# Antibody Fv variants against a bacterial DUF4325 domain-containing protein

The starting design is an antibody Fv that sits on a mostly helical face of a bacterial DUF4325 domain-containing protein, using CDR-H3 and all three light-chain CDRs. Every structure and binding outcome here comes from computational prediction rather than measurement.

Target: MRIELKKFGNNLSSRPAGKEAYLSARAYILPKDKNEKVEIDFTGVDVLTPSWADEFLTPIKKEFGDNLVLLPSNNVTIKSTLEFLEEIK

Starting design: VH: EVQLVQSGAEVKKPGASVKVSCKASGYTFTDYIMHWVRQAPGQGLEWIGYINPSNGKTTYRRKFQGRVTMTADTSTSTVYMELSSLRSEDTAVYYCARDVNPGLPIGMAYWGQGTLVTVSS VL: DVQVTQSPSSLSASVGDRVTITCRSSQSPLDLLRLVIPSWYLHKPGKAPQLLIYEASTRASGVPDRFSGSGSGTDFTLTISSLQPEDFATYYCQQIRGKILTFGQGTKVEIK

Numbering runs sequentially along each chain. In CDR-H3, heavy Asn101 and Pro102 lie against target Arg15, while heavy Leu104, Pro105 and Ile106 cover a largely hydrophobic patch including target Pro50, Phe84, Leu85 and Ile88. In CDR-L1, light Leu33, Leu35 and Ile37 span the surface from target Val76 to Phe84 and Pro50. Light Glu55 hydrogen-bonds to target Ser51, and light Lys99 rests on target Glu87 and Ile88. Each variant is built on, and compared with, the best design so far.

## CDR-L1 and CDR-L3 around target Phe84

Light Leu35Tyr puts an aromatic ring in place of a leucine touching target Ser80, Thr81 and Phe84. It is expected to make little difference and is not kept. The tyrosine lies against target Thr77 and Ser80, with a backbone hydrogen bond to the latter, so it may simply trade one set of contacts for another of similar value.

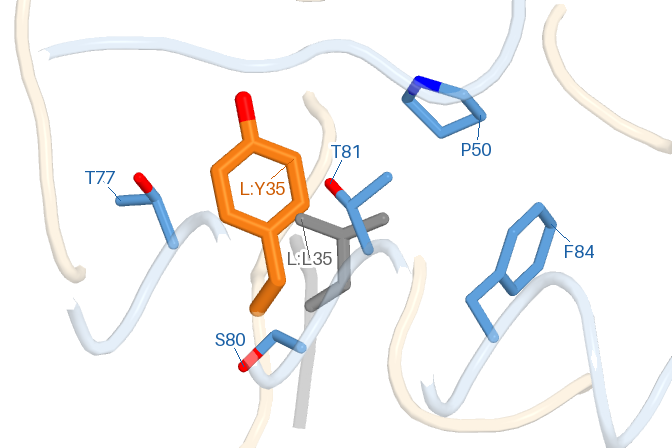
Light Leu35Tyr, with the old side chain in gray, the new one in orange, and target Pro50, Thr77, Ser80, Thr81 and Phe84 in blue. These views use one predicted model apiece and draw its polar contacts as dashes; the text goes by what most predictions agree on, which may be fewer bonds.

Light Ile37Pro changes a residue that contacts target Pro50 and Phe84. This is expected to hurt, so isoleucine stays. The variant cannot be placed reliably on the target. Proline restricts the backbone and offers less side chain for packing, and either could be responsible.

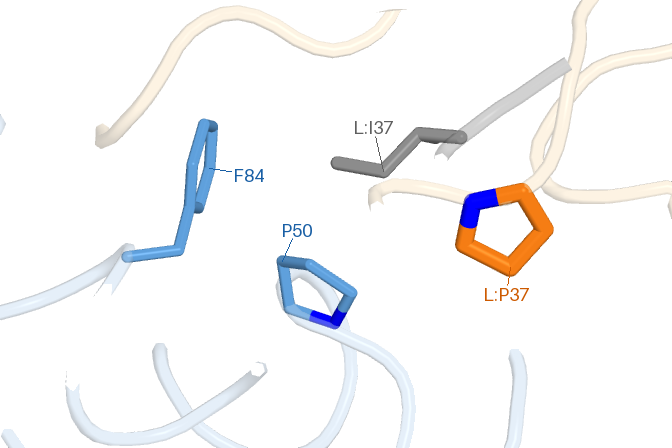
Light Ile37Pro laid onto the earlier design's pose, beside target Pro50 and Phe84.

Light Ile37Arg brings a long, charged side chain to the same contact with target Pro50 and Phe84. It too is expected to hurt and is dropped. Again no dependable binding arrangement emerges, plausibly because a charge is costly to bury against these nonpolar residues.

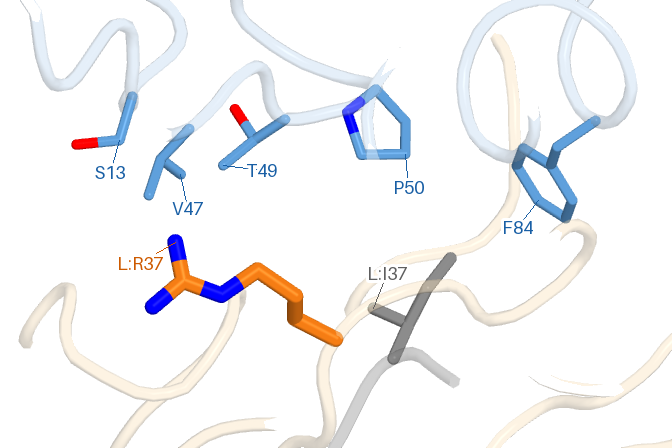
Light Ile37Arg overlaid on the earlier design's pose, with target Ser13, Val47, Thr49, Pro50 and Phe84.

Next door, light Val36Leu lengthens a side chain that has no consistent contact with the target. The edit is expected to help, and this variant becomes the best design so far. The leucine reaches target Pro50, Ser80 and Phe84, and its neighbors adjust: light Leu35 stops packing against target Ser80 and Phe84, and light Ile37 moves from target Pro50 to Thr49. The extra carbon probably lets this position reach hydrophobic surface that valine falls short of.

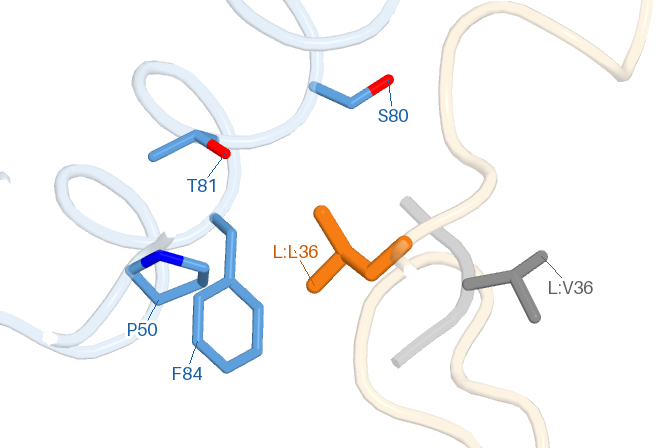
Light Val36Leu with target Pro50, Ser80, Thr81 and Phe84.

Light Leu36Phe+Lys99Tyr introduces two rings, replacing that leucine on target Pro50, Ser80 and Phe84 and the lysine on target Glu87 and Ile88. Together they are expected to hurt badly, and neither is kept. The prediction gives no trustworthy placement. Crowding by phenylalanine and loss of a positive charge near target Glu87 are both plausible, but their effects cannot be separated.

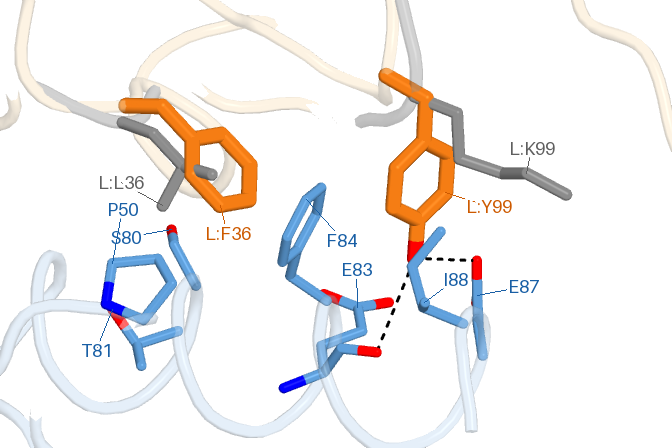
Light Leu36Phe+Lys99Tyr with target residues including Pro50, Ser80, Phe84, Glu87 and Ile88.

## CDR-H3 at target Arg15 and Pro50

Heavy Asn101Glu puts an acid where asparagine currently hydrogen-bonds to target Arg15 and Ser51. It is expected to help and is carried forward. The glutamate forms a salt bridge with target Arg15 and still touches Ser51, although heavy Leu104 loses contact with target Leu85. Pairing the arginine with a full negative charge is the likely benefit.

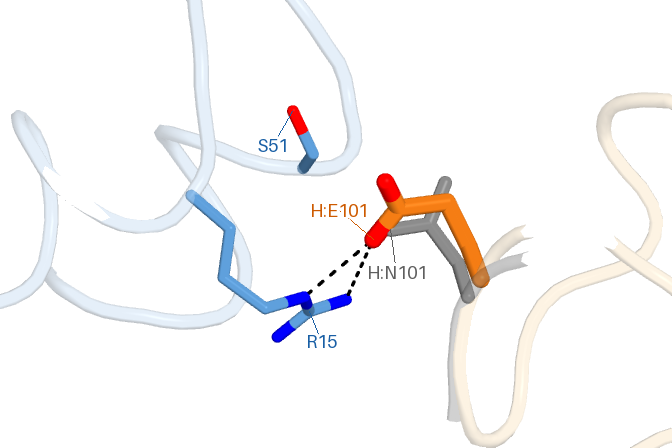
Heavy Asn101Glu beside target Arg15 and Ser51.

Heavy Leu104Lys replaces a leucine nestled against target Pro50 and Asp54. Here the change is expected to hurt severely, and leucine is retained. Although target Asp54 might seem a partner for lysine, the variant has no reliable docked position. The site probably needs a branched nonpolar side chain, and nearby target Arg15 may also repel the new charge.

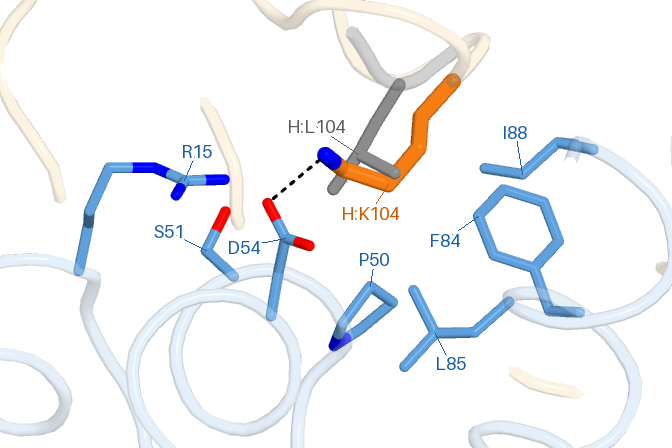
Heavy Leu104Lys among target Arg15, Pro50, Ser51, Asp54, Phe84, Leu85 and Ile88.

## The light chain near target Ser80, Glu83 and Glu87

Light Leu33Ser+Arg97Tyr alters a leucine that now only grazes target Ser80 and a CDR-L3 arginine with no lasting target contact. The pair is expected to help, and both edits join the best design so far. Light Ser33 hydrogen-bonds to target Glu83, while light Tyr97 still has no regular partner. Light Leu36 regains a contact with target Pro50 that had slipped, and light Arg34 loses a backbone hydrogen bond to target Ser80. Serine may suit this polar edge, or tyrosine may support the loops indirectly, but neither can be credited alone.

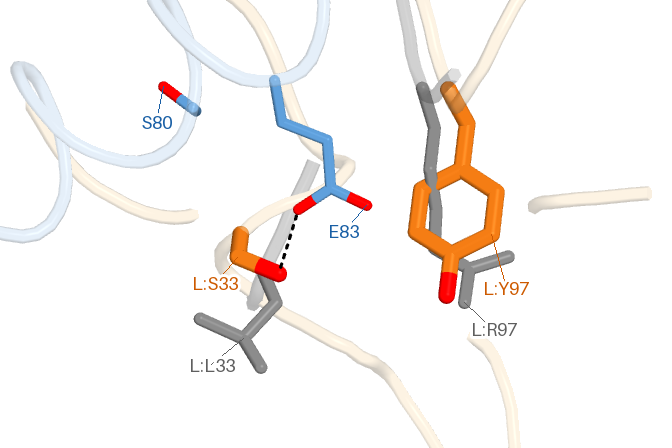
Light Leu33Ser+Arg97Tyr with target Ser80 and Glu83.

Light Leu35His edits a residue whose contact at this stage is a backbone hydrogen bond to target Ser80. Histidine is expected to hurt and is left out. That bond survives, so the contacts do not explain the result.

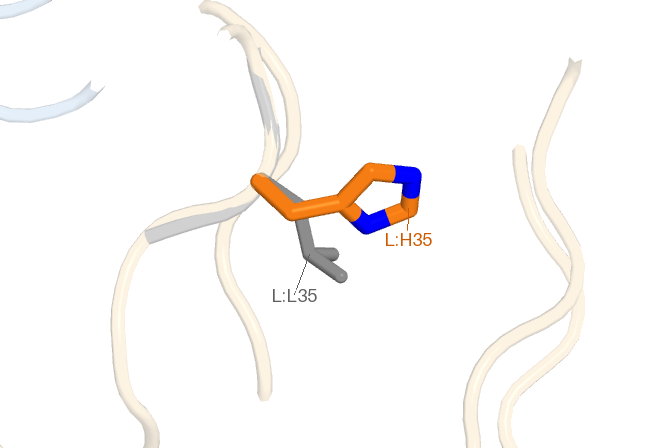
Light Leu35His, with no target residue close enough to be drawn.

Light Arg34Asn exchanges an arginine, salt-bridged to target Glu87, for a short neutral amide. The exchange is expected to hurt, so arginine remains. Asparagine merely brushes target Ser80, and light Leu36 comes away from target Pro50. This suggests that the arginine both supplies a charge pair and helps position the loop.

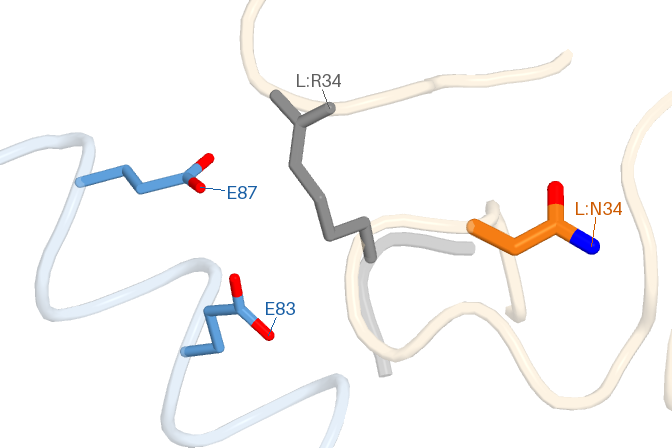
Light Arg34Asn near target Glu83 and Glu87.

## CDR-H3 and CDR-L3 at target Arg15 and Glu87

Heavy Pro102Phe replaces a proline that presses against target Arg15 and shares a backbone hydrogen bond with it. This variant is expected to hurt binding a great deal and is discarded. Phenylalanine preserves the hydrogen bond but loses the packing. Proline's compact ring probably fits the arginine better, and its rigidity may hold CDR-H3 in shape.

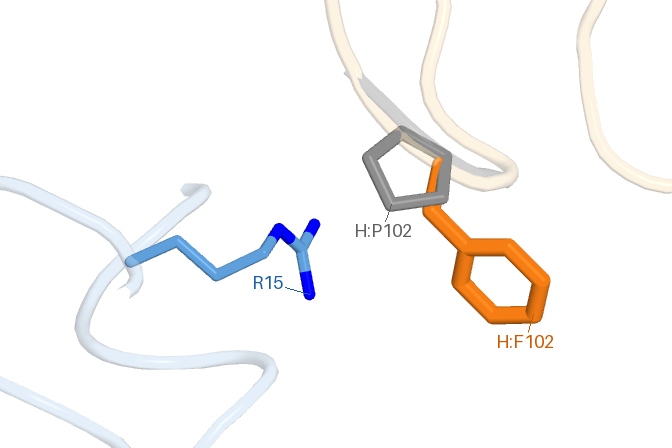
Heavy Pro102Phe next to target Arg15.

Light Lys99Arg keeps the positive charge on a residue lying along target Glu87 and Ile88. Predicted binding is essentially unchanged, and lysine stays. Arginine maintains both contacts and adds a salt bridge to target Glu87. Competition from water at the rim of the interface may leave that extra bridge with little net value.

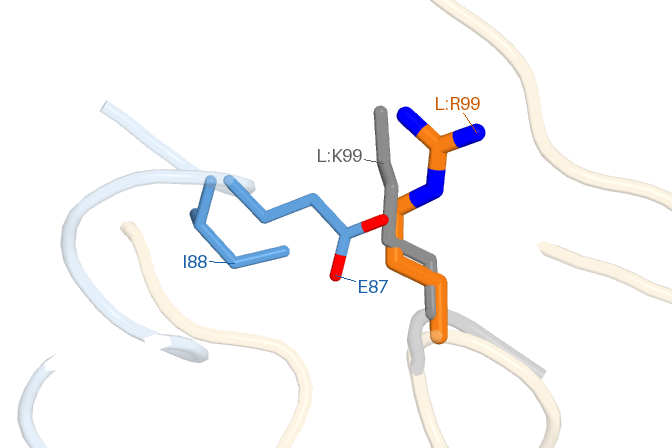
Light Lys99Arg with target Glu87 and Ile88.

Heavy Glu101Gln substitutes a similarly sized amide for the glutamate that pairs with target Arg15 and touches Ser51. It is expected to hurt and is not adopted. Glutamine still contacts target Ser51, but the salt bridge becomes an ordinary hydrogen bond. Because the shape hardly changes, the comparison points to charge as glutamate's advantage.

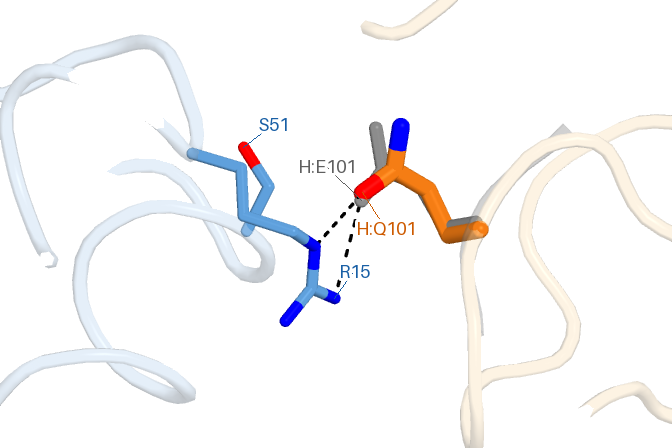
Heavy Glu101Gln beside target Arg15 and Ser51.

Heavy Glu101His offers target Arg15 and Ser51 an imidazole ring in place of the same glutamate. The ring is expected to hurt greatly, so glutamate stays. Histidine touches target Arg15, Ser51 and Asp54 and hydrogen-bonds to the Ser51 backbone. Heavy Leu104 also picks up target Ile88, and light Glu55 gains a hydrogen bond to target Thr49. These additions apparently cannot make up for the missing salt bridge, and the stiff ring may fit less comfortably than glutamine.

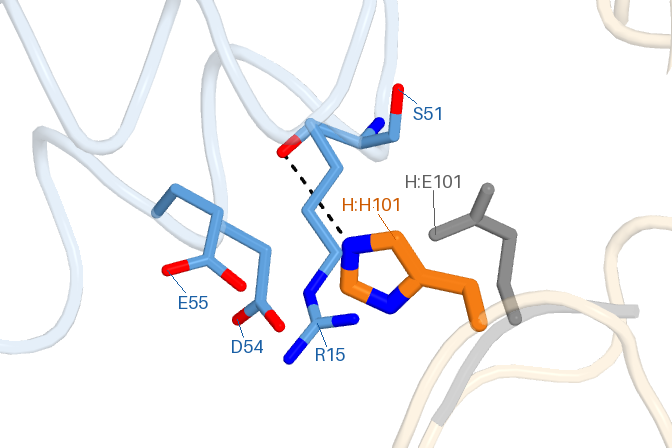
Heavy Glu101His with the target's Arg15, Ser51, Asp54 and Glu55.

## CDR-L1 from target Glu83 to Thr49

Light Ser33Asn enlarges the polar residue that hydrogen-bonds to target Glu83. It is expected neither to help nor to hurt, and serine is retained. Asparagine leans on target Lys79 instead, while light Asp31 comes close to the like-charged target Glu83. The serine's hydrogen bond therefore seems dispensable.

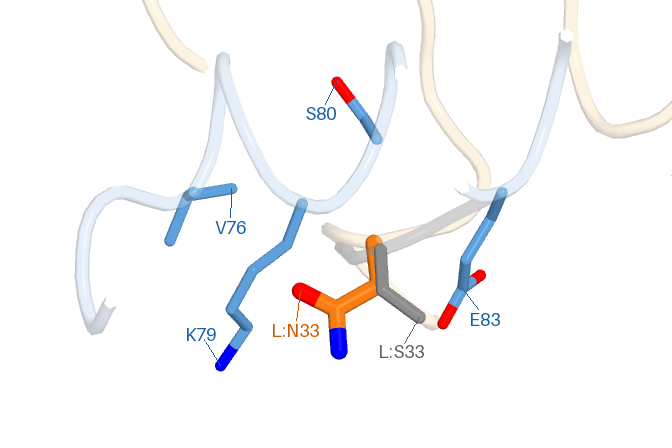
Light Ser33Asn with target Val76, Lys79, Ser80 and Glu83.

Light Ile37Phe places an aromatic ring where isoleucine now touches only target Thr49. This edit is expected to help and is kept. Phenylalanine spreads across target Val47, Thr49, Pro50 and Thr77. Light Glu55 gains a hydrogen bond to target Thr49, and light Ser33 loses its bond to target Glu83. The ring likely fills space that isoleucine leaves open, without arginine's charge or proline's backbone restriction.

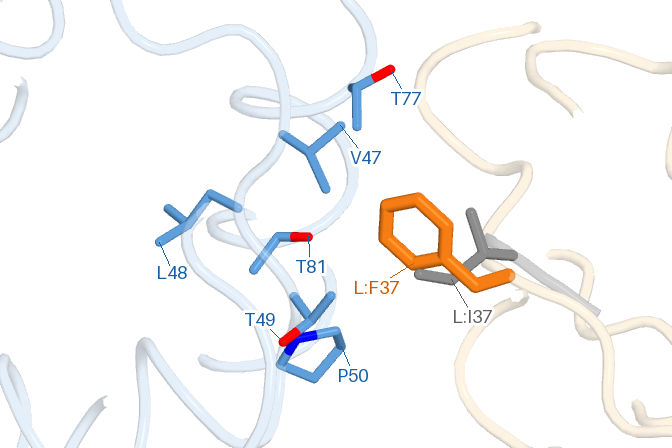
Light Ile37Phe among target Val47, Leu48, Thr49, Pro50, Thr77 and Thr81.

## The whole interface

The best design overall carries heavy Asn101Glu and light Leu33Ser+Val36Leu+Ile37Phe+Arg97Tyr. Together these edits are expected to help greatly relative to the start, and the interface is predicted with confidence.

Final design: VH: EVQLVQSGAEVKKPGASVKVSCKASGYTFTDYIMHWVRQAPGQGLEWIGYINPSNGKTTYRRKFQGRVTMTADTSTSTVYMELSSLRSEDTAVYYCARDVEPGLPIGMAYWGQGTLVTVSS VL: DVQVTQSPSSLSASVGDRVTITCRSSQSPLDLSRLLFPSWYLHKPGKAPQLLIYEASTRASGVPDRFSGSGSGTDFTLTISSLQPEDFATYYCQQIYGKILTFGQGTKVEIK

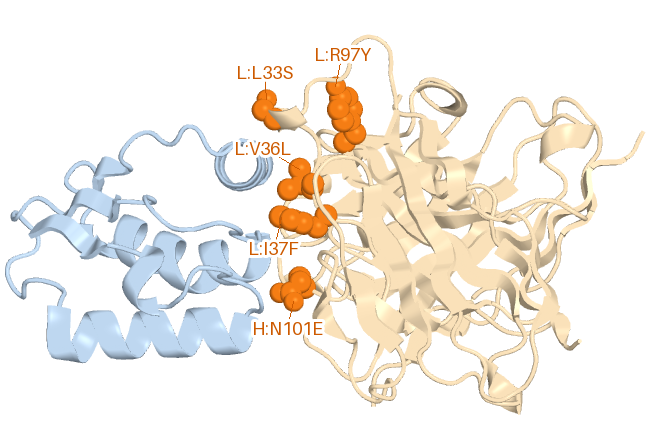
The final complex, with the target in pale blue, the binder in pale orange, and side chains that differ from the start as orange spheres.

The predictions favor a nonpolar center over target Pro50 and Phe84, supplied by heavy Leu104, Pro105 and Ile106 together with light Leu36. A phenylalanine at light 37 extends that cover toward target Val47 and Thr77. Beside it, they favor a negative charge at heavy 101 and a proline at heavy 102, both facing target Arg15.

They also favor keeping arginine at light 34, although its salt bridge to target Glu87 is not a steady feature of the final model. Light Glu55 hydrogen-bonds to target Thr49 and Ser51, but no variant tests it, nor heavy Pro105 or Ile106. There is more latitude at light 33, which accepts serine or asparagine, and light 99, which accepts lysine or arginine.

The predictions disfavor positive charge at heavy 104 or light 37, proline at light 37, histidine at light 35, phenylalanine at heavy 102, and the combination light Leu36Phe+Lys99Tyr. They also disfavor giving up the acid at heavy 101, even for a side chain that touches more of the target.